# Shaping a minibinder against a nuclear transport factor 2 family protein

The starting design is a helical minibinder of 85 residues that sets its fourth helix against a nuclear transport factor 2 family protein from Bacteroidota. Every structure and binding verdict here rests on computation rather than measurement.

Target sequence: MNKILFLLLSISFVSQLQAQTSDAEMINTTLDDWHKAAAEADFNAYFNLMTNDAVFIGTDAAEVWNKSEFMTFSKPYFEQGKAWNFTSIDRNLYIDPSGSLAWFDELLNTWMQLCRGSGVLKKENGEWKIAHYVLSLTIPNDEIQPVIELKKEKDSIFSSSLLKH

Starting binder: SSRERAREAMAKLEAIAARLDENDDSPVEEIHALMDEYIEALSGISPDEAREFAEEGMKVLEKFGNLPAEHFGGLYKRLLKVARQ

The two are predicted to dock like this:
Amino acid sequence: MNKILFLLLSISFVSQLQAQTSDAEMINTTLDDWHKAAAEADFNAYFNLMTNDAVFIGTDAAEVWNKSEFMTFSKPYFEQGKAWNFTSIDRNLYIDPSGSLAWFDELLNTWMQLCRGSGVLKKENGEWKIAHYVLSLTIPNDEIQPVIELKKEKDSIFSSSLLKH
Amino acid sequence: SSRERAREAMAKLEAIAARLDENDDSPVEEIHALMDEYIEALSGISPDEAREFAEEGMKVLEKFGNLPAEHFGGLYKRLLKVARQ
């Protein structure tokens, strides 16, 4: 009796670990394939890995894109065969206990140097798709003051336009 | 006039696009300065005409597709806002 209960508990624990590993592997594959699709200028592959309501947030303060807007803006770069080639070098995944929602952060090698990618994935019909992605440049803390001087005038102009004085 | 300022900036942008090579001599800073002037000039003309000029601006940005896209996303969003007003 006790041996049968222990065996059943052990099987359940192994099955739970396998489900978590499978979701983590699927999410990493989605994100890696997404970056690969951009690097290979595969427009359809890139956007098919995003949800229909996905949001992309670029490095510029003005850049909050819905999927349709981002497809239109990016299409010329995909057609030139040079969309972008970002390489993930560090990634952390967090999967909600529901198994249908995940969030992540990653560091990217880019032509702009180190950027941070961060966002949210949803599991739809057994597939993990990107629902939200934020791309930001990283700034070493001891370089903040020069960066402030470089950007403060443009930031003031842009923020004033949002307030609509 | 604001219309003349917009046309002059666009003519210079088109001239840059016509000579653009994917090599290192791209004038990204100049493109931004001209697009800033172009977009500022649009506030001084009628909304209907400003929408047409904004669409022209988005089309000229497409001609810089050999340069990294990250240079132009902010400018494109500003033009798109005018085109949708």

Residues belong to the binder unless marked as the target's. A69 nestles among target F73, Y77 and W84, while P68, E70 and H71 gather at target W111. Further along, Y76 lies against target W65 and F73, and K77, L80 and R84 meet target E69. From helix 3, E62 reaches target P76.

## L80P

Problem: Would dropping L80P from the panel mean missing a better binder?

Solution: No, predicted binding declines sharply. L80 rests against target E69, and the proline variant finds no reliable pose. Proline lacks a backbone amide hydrogen and probably disrupts helix 4.

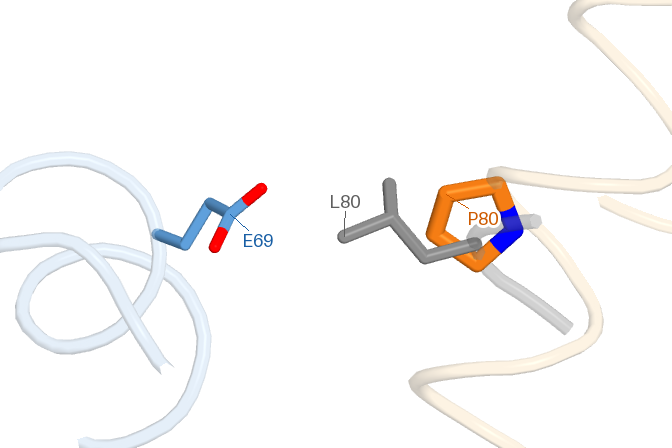
L80P on the earlier design's pose near target E69, with the old side chain gray, the new one orange and the target blue. Only one of the repeated predictions is pictured each time, with dashes for its possible hydrogen bonds; the description keeps to bonds found in a majority of the models.

## E22F, E62L and F64K

Problem: Characterise the binding outcome of E22F, E62L and F64K.

Solution: Predicted binding is impaired. Loop residue F22 gains target Q80, and L62 adds target F73 to target P76, while K64 in helix 3 loses a faint touch on target Y77. The added packing leaves the decline unexplained.

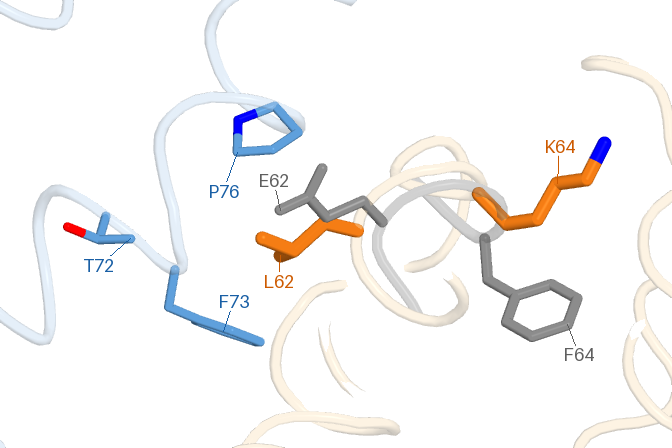
E62L and F64K with target T72, F73 and P76.

## G73Y

Problem: Could G73Y weaken the interaction with the target?

Solution: Yes, it is predicted to weaken it greatly. G73 in helix 4 grazes target E63, W65 and F73, and the variant cannot be placed confidently. There is probably no room for a ring where the helix runs so close.

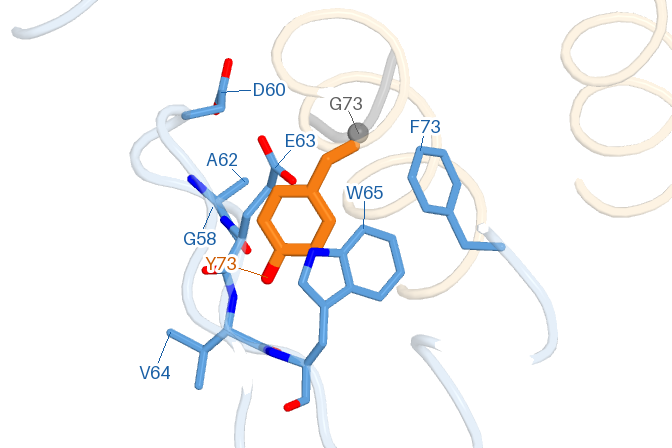
G73Y on the earlier pose, with target G58, D60, A62, E63, V64, W65 and F73.

## L67Q, E70Q and R84N

Problem: Tighter or looser binding after L67Q, E70Q and R84N?

Solution: Neither, really, as modelled. Loop position 67 still brushes target Y77. Q70 adds target F86 and K81 gains a hydrogen bond to target H165, but N84 loses the salt bridge to target E69. Gains and losses may cancel, and the starting design stays.

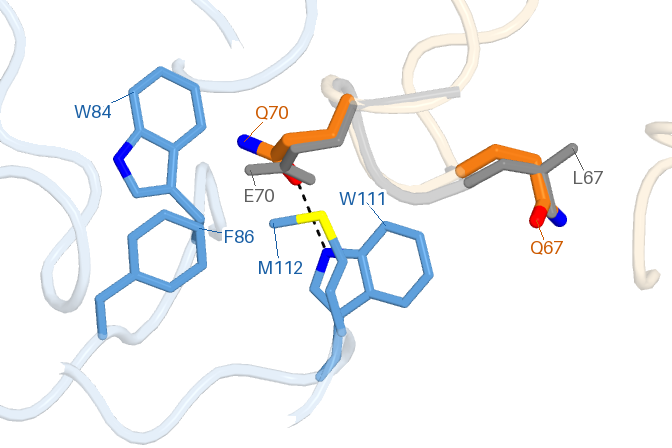
E70Q and L67Q with target W84, F86, W111 and M112.

## E70Q

Problem: Would dropping the single change E70Q mean missing a better binder?

Solution: Yes, keep it; it is predicted to bind better and becomes the best design so far. Glutamine retains the hydrogen bond to target W111 and contact with target M112, while trading packing against target W111 for target F86. A neutral amide plausibly suits this nonpolar patch better than a charge. In the previous variant, L67Q and R84N together apparently offset this benefit.

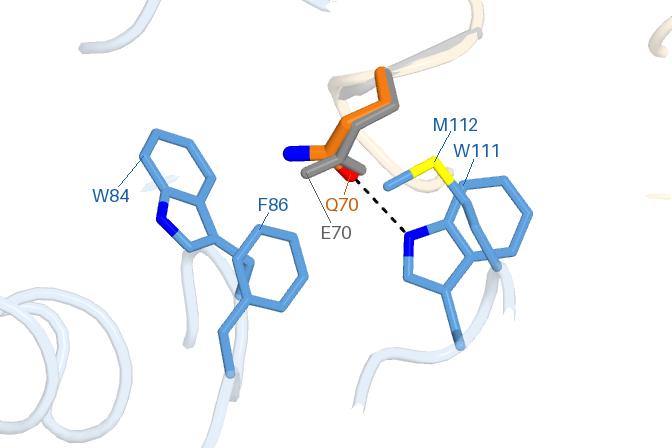
E70Q with target W84, F86, W111 and M112.

## A69L, F72Y and K77R

Problem: Characterise binding after A69L, F72Y and K77R.

Solution: Computed binding is severely impaired. In helix 4, L69 adds target S74, position 72 leaves target Y77, and R77 keeps the salt bridge to target E69. R78 gains target A62, but E62 and P68 lose target P76 and W111 respectively, suggesting that extra bulk shifts the binder.

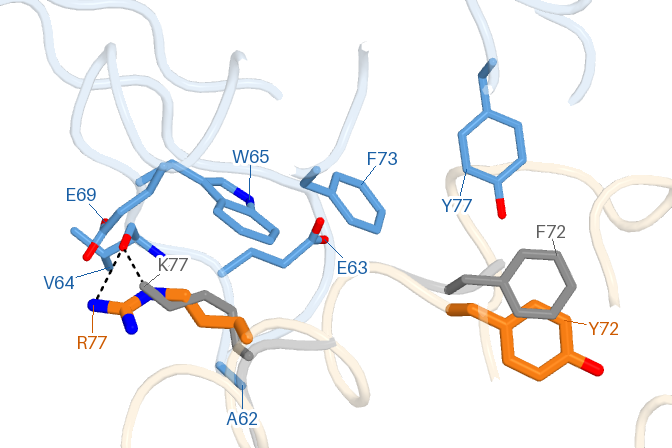
K77R and F72Y with target A62, E63, V64, W65, E69, F73 and Y77.

## A69D

Problem: Could A69D weaken the interaction?

Solution: Yes, a large loss is predicted. Position 69 abandons target F73, Y77 and W84 for target W111, and Q70 loses target F86. The aromatic pocket probably cannot repay the cost of stripping water from a carboxylate.

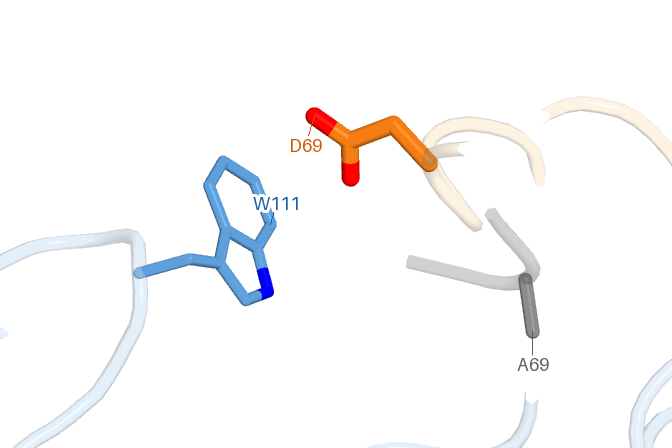
A69D with target W111, the old binder laid onto the new pose.

## E8S, G65A and H71Y

Problem: Tighter or looser after E8S, G65A and H71Y?

Solution: Tighter, by prediction, and all three join E70Q in the best design so far. Loop residue A65 settles against target P76 and Y77, which glycine only skims. Y71 keeps contact with target W111, and position 8 in helix 1 stays off the interface. The added methyl or the larger ring may help, but no change is isolated.

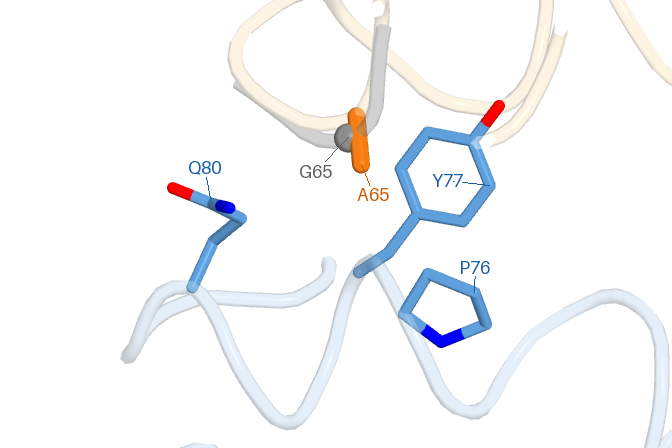
G65A with target P76, Y77 and Q80.

## E62Y, Y71V and G74D

Problem: Would leaving out E62Y, Y71V and G74D cost us a better binder?

Solution: No, expected binding falls steeply. Beforehand, E62 meets target P76, Y71 meets target W111, and G74 in helix 4 skims target D60, A62 and E63. Afterwards, no dependable pose emerges. Repulsion between D74 and those target acids is one possible cause.

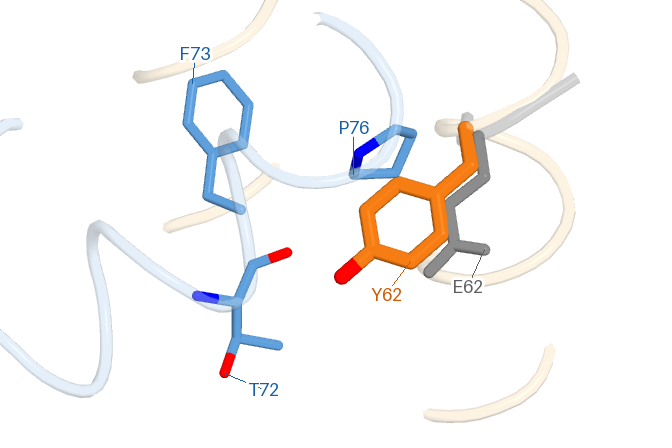
E62Y on the earlier pose, with target T72, F73 and P76.

## A65V, L67D and K77E

Problem: Characterise the effect of A65V, L67D and K77E.

Solution: Predicted binding is greatly impaired, with no trustworthy pose. K77 forms a salt bridge with target E69 and a hydrogen bond to the backbone of target V64, so reversing its charge likely hurts. The two loop changes beside target Y77 may also contribute.

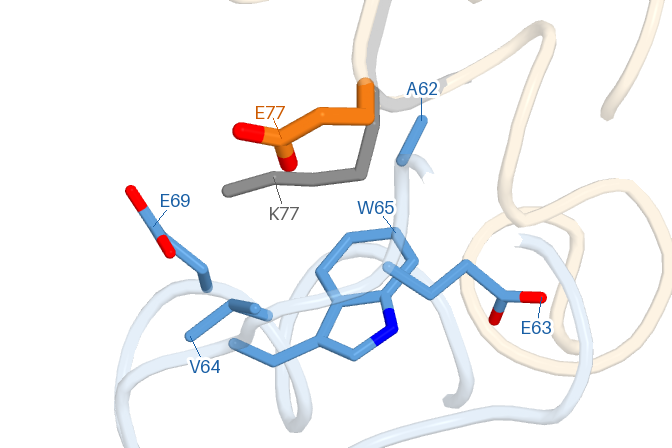
K77E on the earlier pose, with target A62, E63, V64, W65 and E69.

## A69W, F72M and G73R

Problem: Could A69W, F72M and G73R weaken binding?

Solution: Yes, modelled binding is far weaker. W69 adds target F70 and F86, M72 leans on target F73, and R73 forms a hydrogen bond to target T59 and a salt bridge with target E63. Yet contacts elsewhere with target P76, W111 and F86 disappear. Enlarging two small residues may lever the binder out of position.

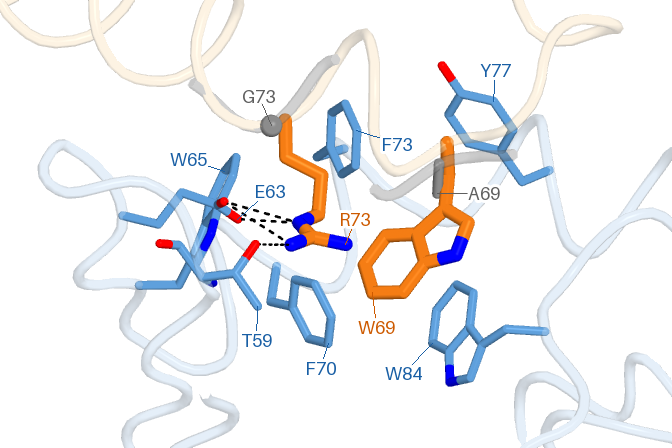
A69W and G73R with target T59, E63, W65, F70, F73, Y77 and W84.

## A69Y, F72D and K77I

Problem: Tighter or looser after A69Y, F72D and K77I?

Solution: Much looser in the prediction, and the pose is uncertain. Tyrosine may crowd the aromatic pocket, aspartate brings charge near target F73 and Y77, and isoleucine cannot form a salt bridge with target E69. Any could be responsible.

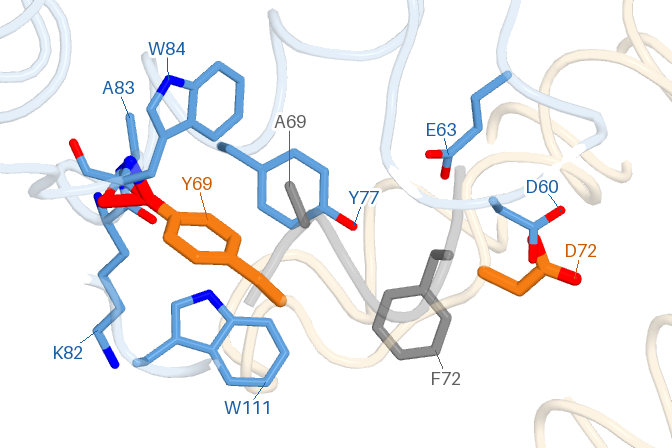
A69Y and F72D with target D60, E63, Y77, K82, A83, W84 and W111.

## F53L

Problem: Would dropping F53L mean missing a better binder?

Solution: No, it is expected to bind about the same. Neither side chain at this helix 3 position makes lasting contact with the target, and the change is not carried forward.

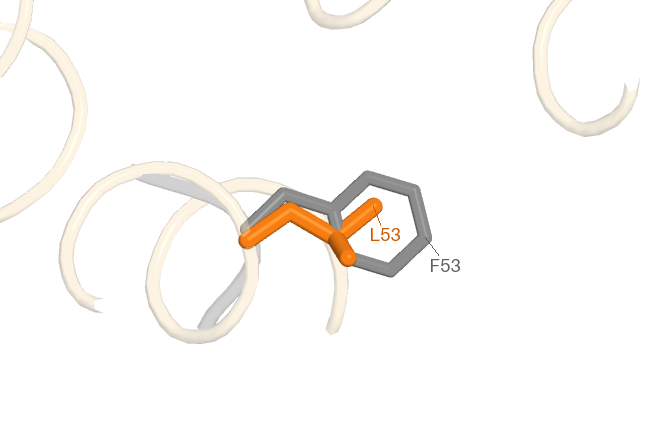
F53L, with no target residue near enough to draw.

## A65P

Problem: Characterise the binding outcome of A65P.

Solution: Predicted binding is impaired. Proline keeps target P76 and Y77 and adds target Q80, so the contacts do not explain the loss. Its restricted backbone may strain the loop.

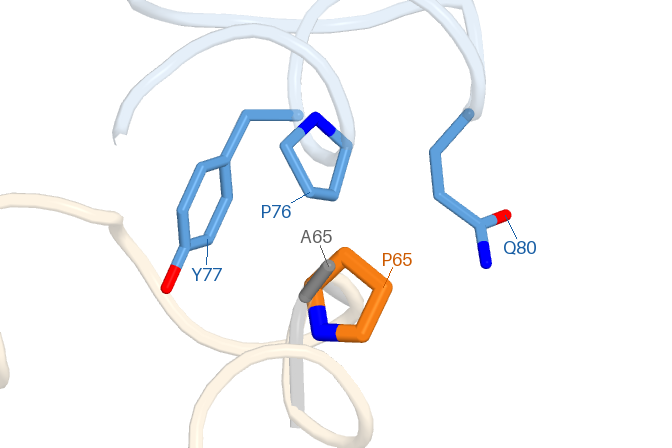
A65P with target P76, Y77 and Q80.

## F64Y, L80I and R84K

Problem: Could F64Y, L80I and R84K weaken the interaction?

Solution: Unlikely; computed binding stays similar. Y64 still brushes target Y77, I80 still rests on target E69, and K84 preserves the salt bridge there. These conservative changes seem to do the same jobs, and none is kept.

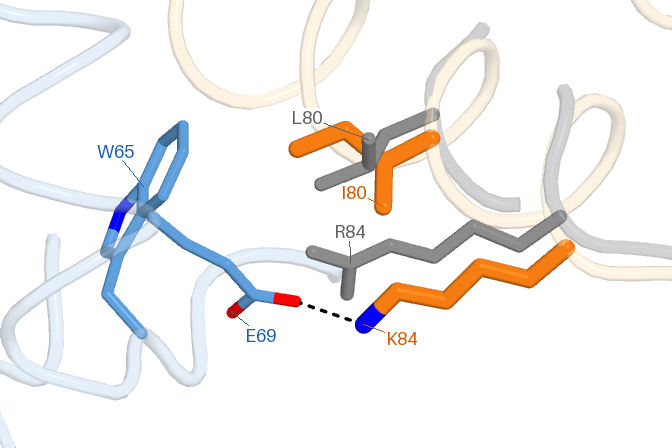
R84K and L80I with target W65 and E69.

## L61A, N66D and R84Y

Problem: Tighter or looser after L61A, N66D and R84Y?

Solution: Looser, as modelled. A61 in helix 3 loses a light touch on target Y77, loop position 66 still grazes target Q80, and Y84 loses target E69. The missing salt bridge is a plausible cause, as with R84N, though neither change is tested alone.

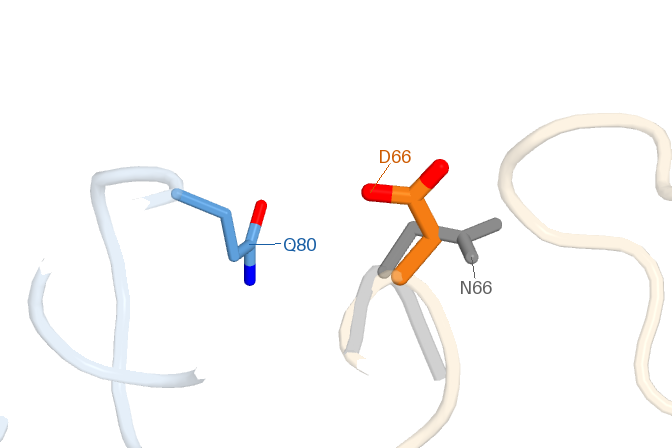
N66D with target Q80.

## A69V, F72L and L80N

Problem: Would discarding A69V, F72L and L80N lose us a better binder?

Solution: No, predicted binding drops heavily. V69 keeps its aromatic neighbours and L72 sits more firmly on target F73 and Y77, but N80 hardly reaches target E69. Packing also lapses between A65 and target P76, and between R84 and target E69, so helix 4 may sit differently.

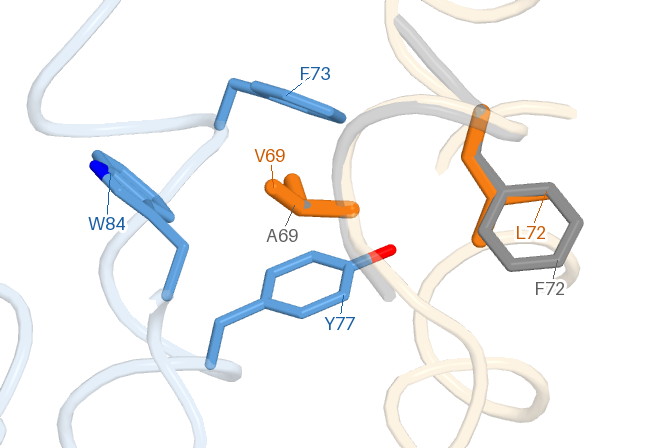
A69V and F72L with target F73, Y77 and W84.

## E62R, F72L and K77N

Problem: Characterise binding after E62R, F72L and K77N.

Solution: Computed binding is severely impaired. R62 and L72 keep their predecessors' contacts. N77 hydrogen-bonds to target A62, V64 and W65, and the G74 backbone to target E63, but position 77 loses its salt bridge to target E69 and Y76 loses target W65. Extra hydrogen bonds apparently do not compensate.

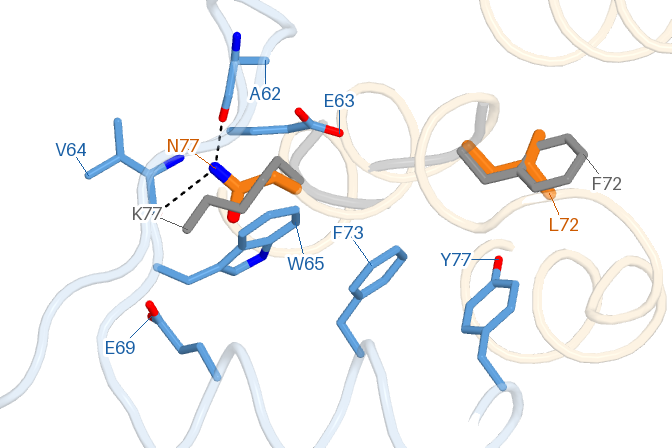
K77N and F72L with target A62, E63, V64, W65, E69, F73 and Y77.

## What this target wants

The best design overall carries E8S, G65A, E70Q and H71Y. Its interface is modelled confidently, and it is predicted to bind better than the start.

Final binder: SSRERARSAMAKLEAIAARLDENDDSPVEEIHALMDEYIEALSGISPDEAREFAEEGMKVLEKFANLPAQYFGGLYKRLLKVARQ

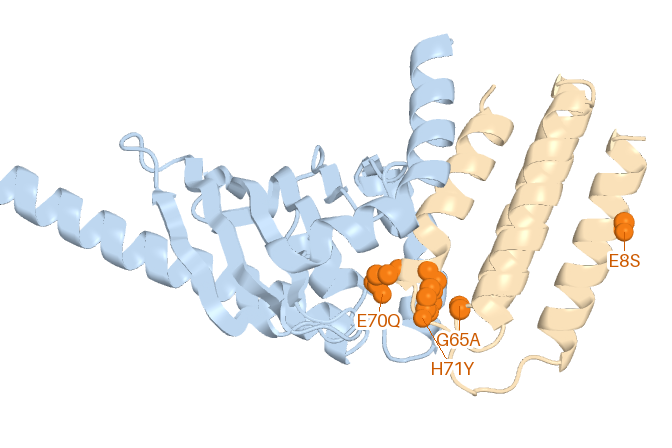
The final complex, with the target pale blue, the binder pale orange and side chains that differ from the start as orange spheres.

The predictions favor small residues where helix 4 approaches the target most closely: A69 among target F73, Y77 and W84, and G73 beside target W65. Around them, they favor neutral Q70 by target F86, W111 and M112. The best design also sets A65 on target P76 and Y77, P68 and Y71 on target W111, and Y76 on target W65 and F73, though their separate contributions are unknown.

Near target E69, the favored arrangement is lysine at 77, leucine or isoleucine at 80, and a positive side chain at 84. Every variant replacing K77 fares far worse, although each carries other changes too.

The predictions argue against charge at 69, bulk at 73, proline at 65 or 80 and, less directly, bulk at 69 or an acid at 74. Added contacts alone do not promise better predicted binding, especially when established ones are lost.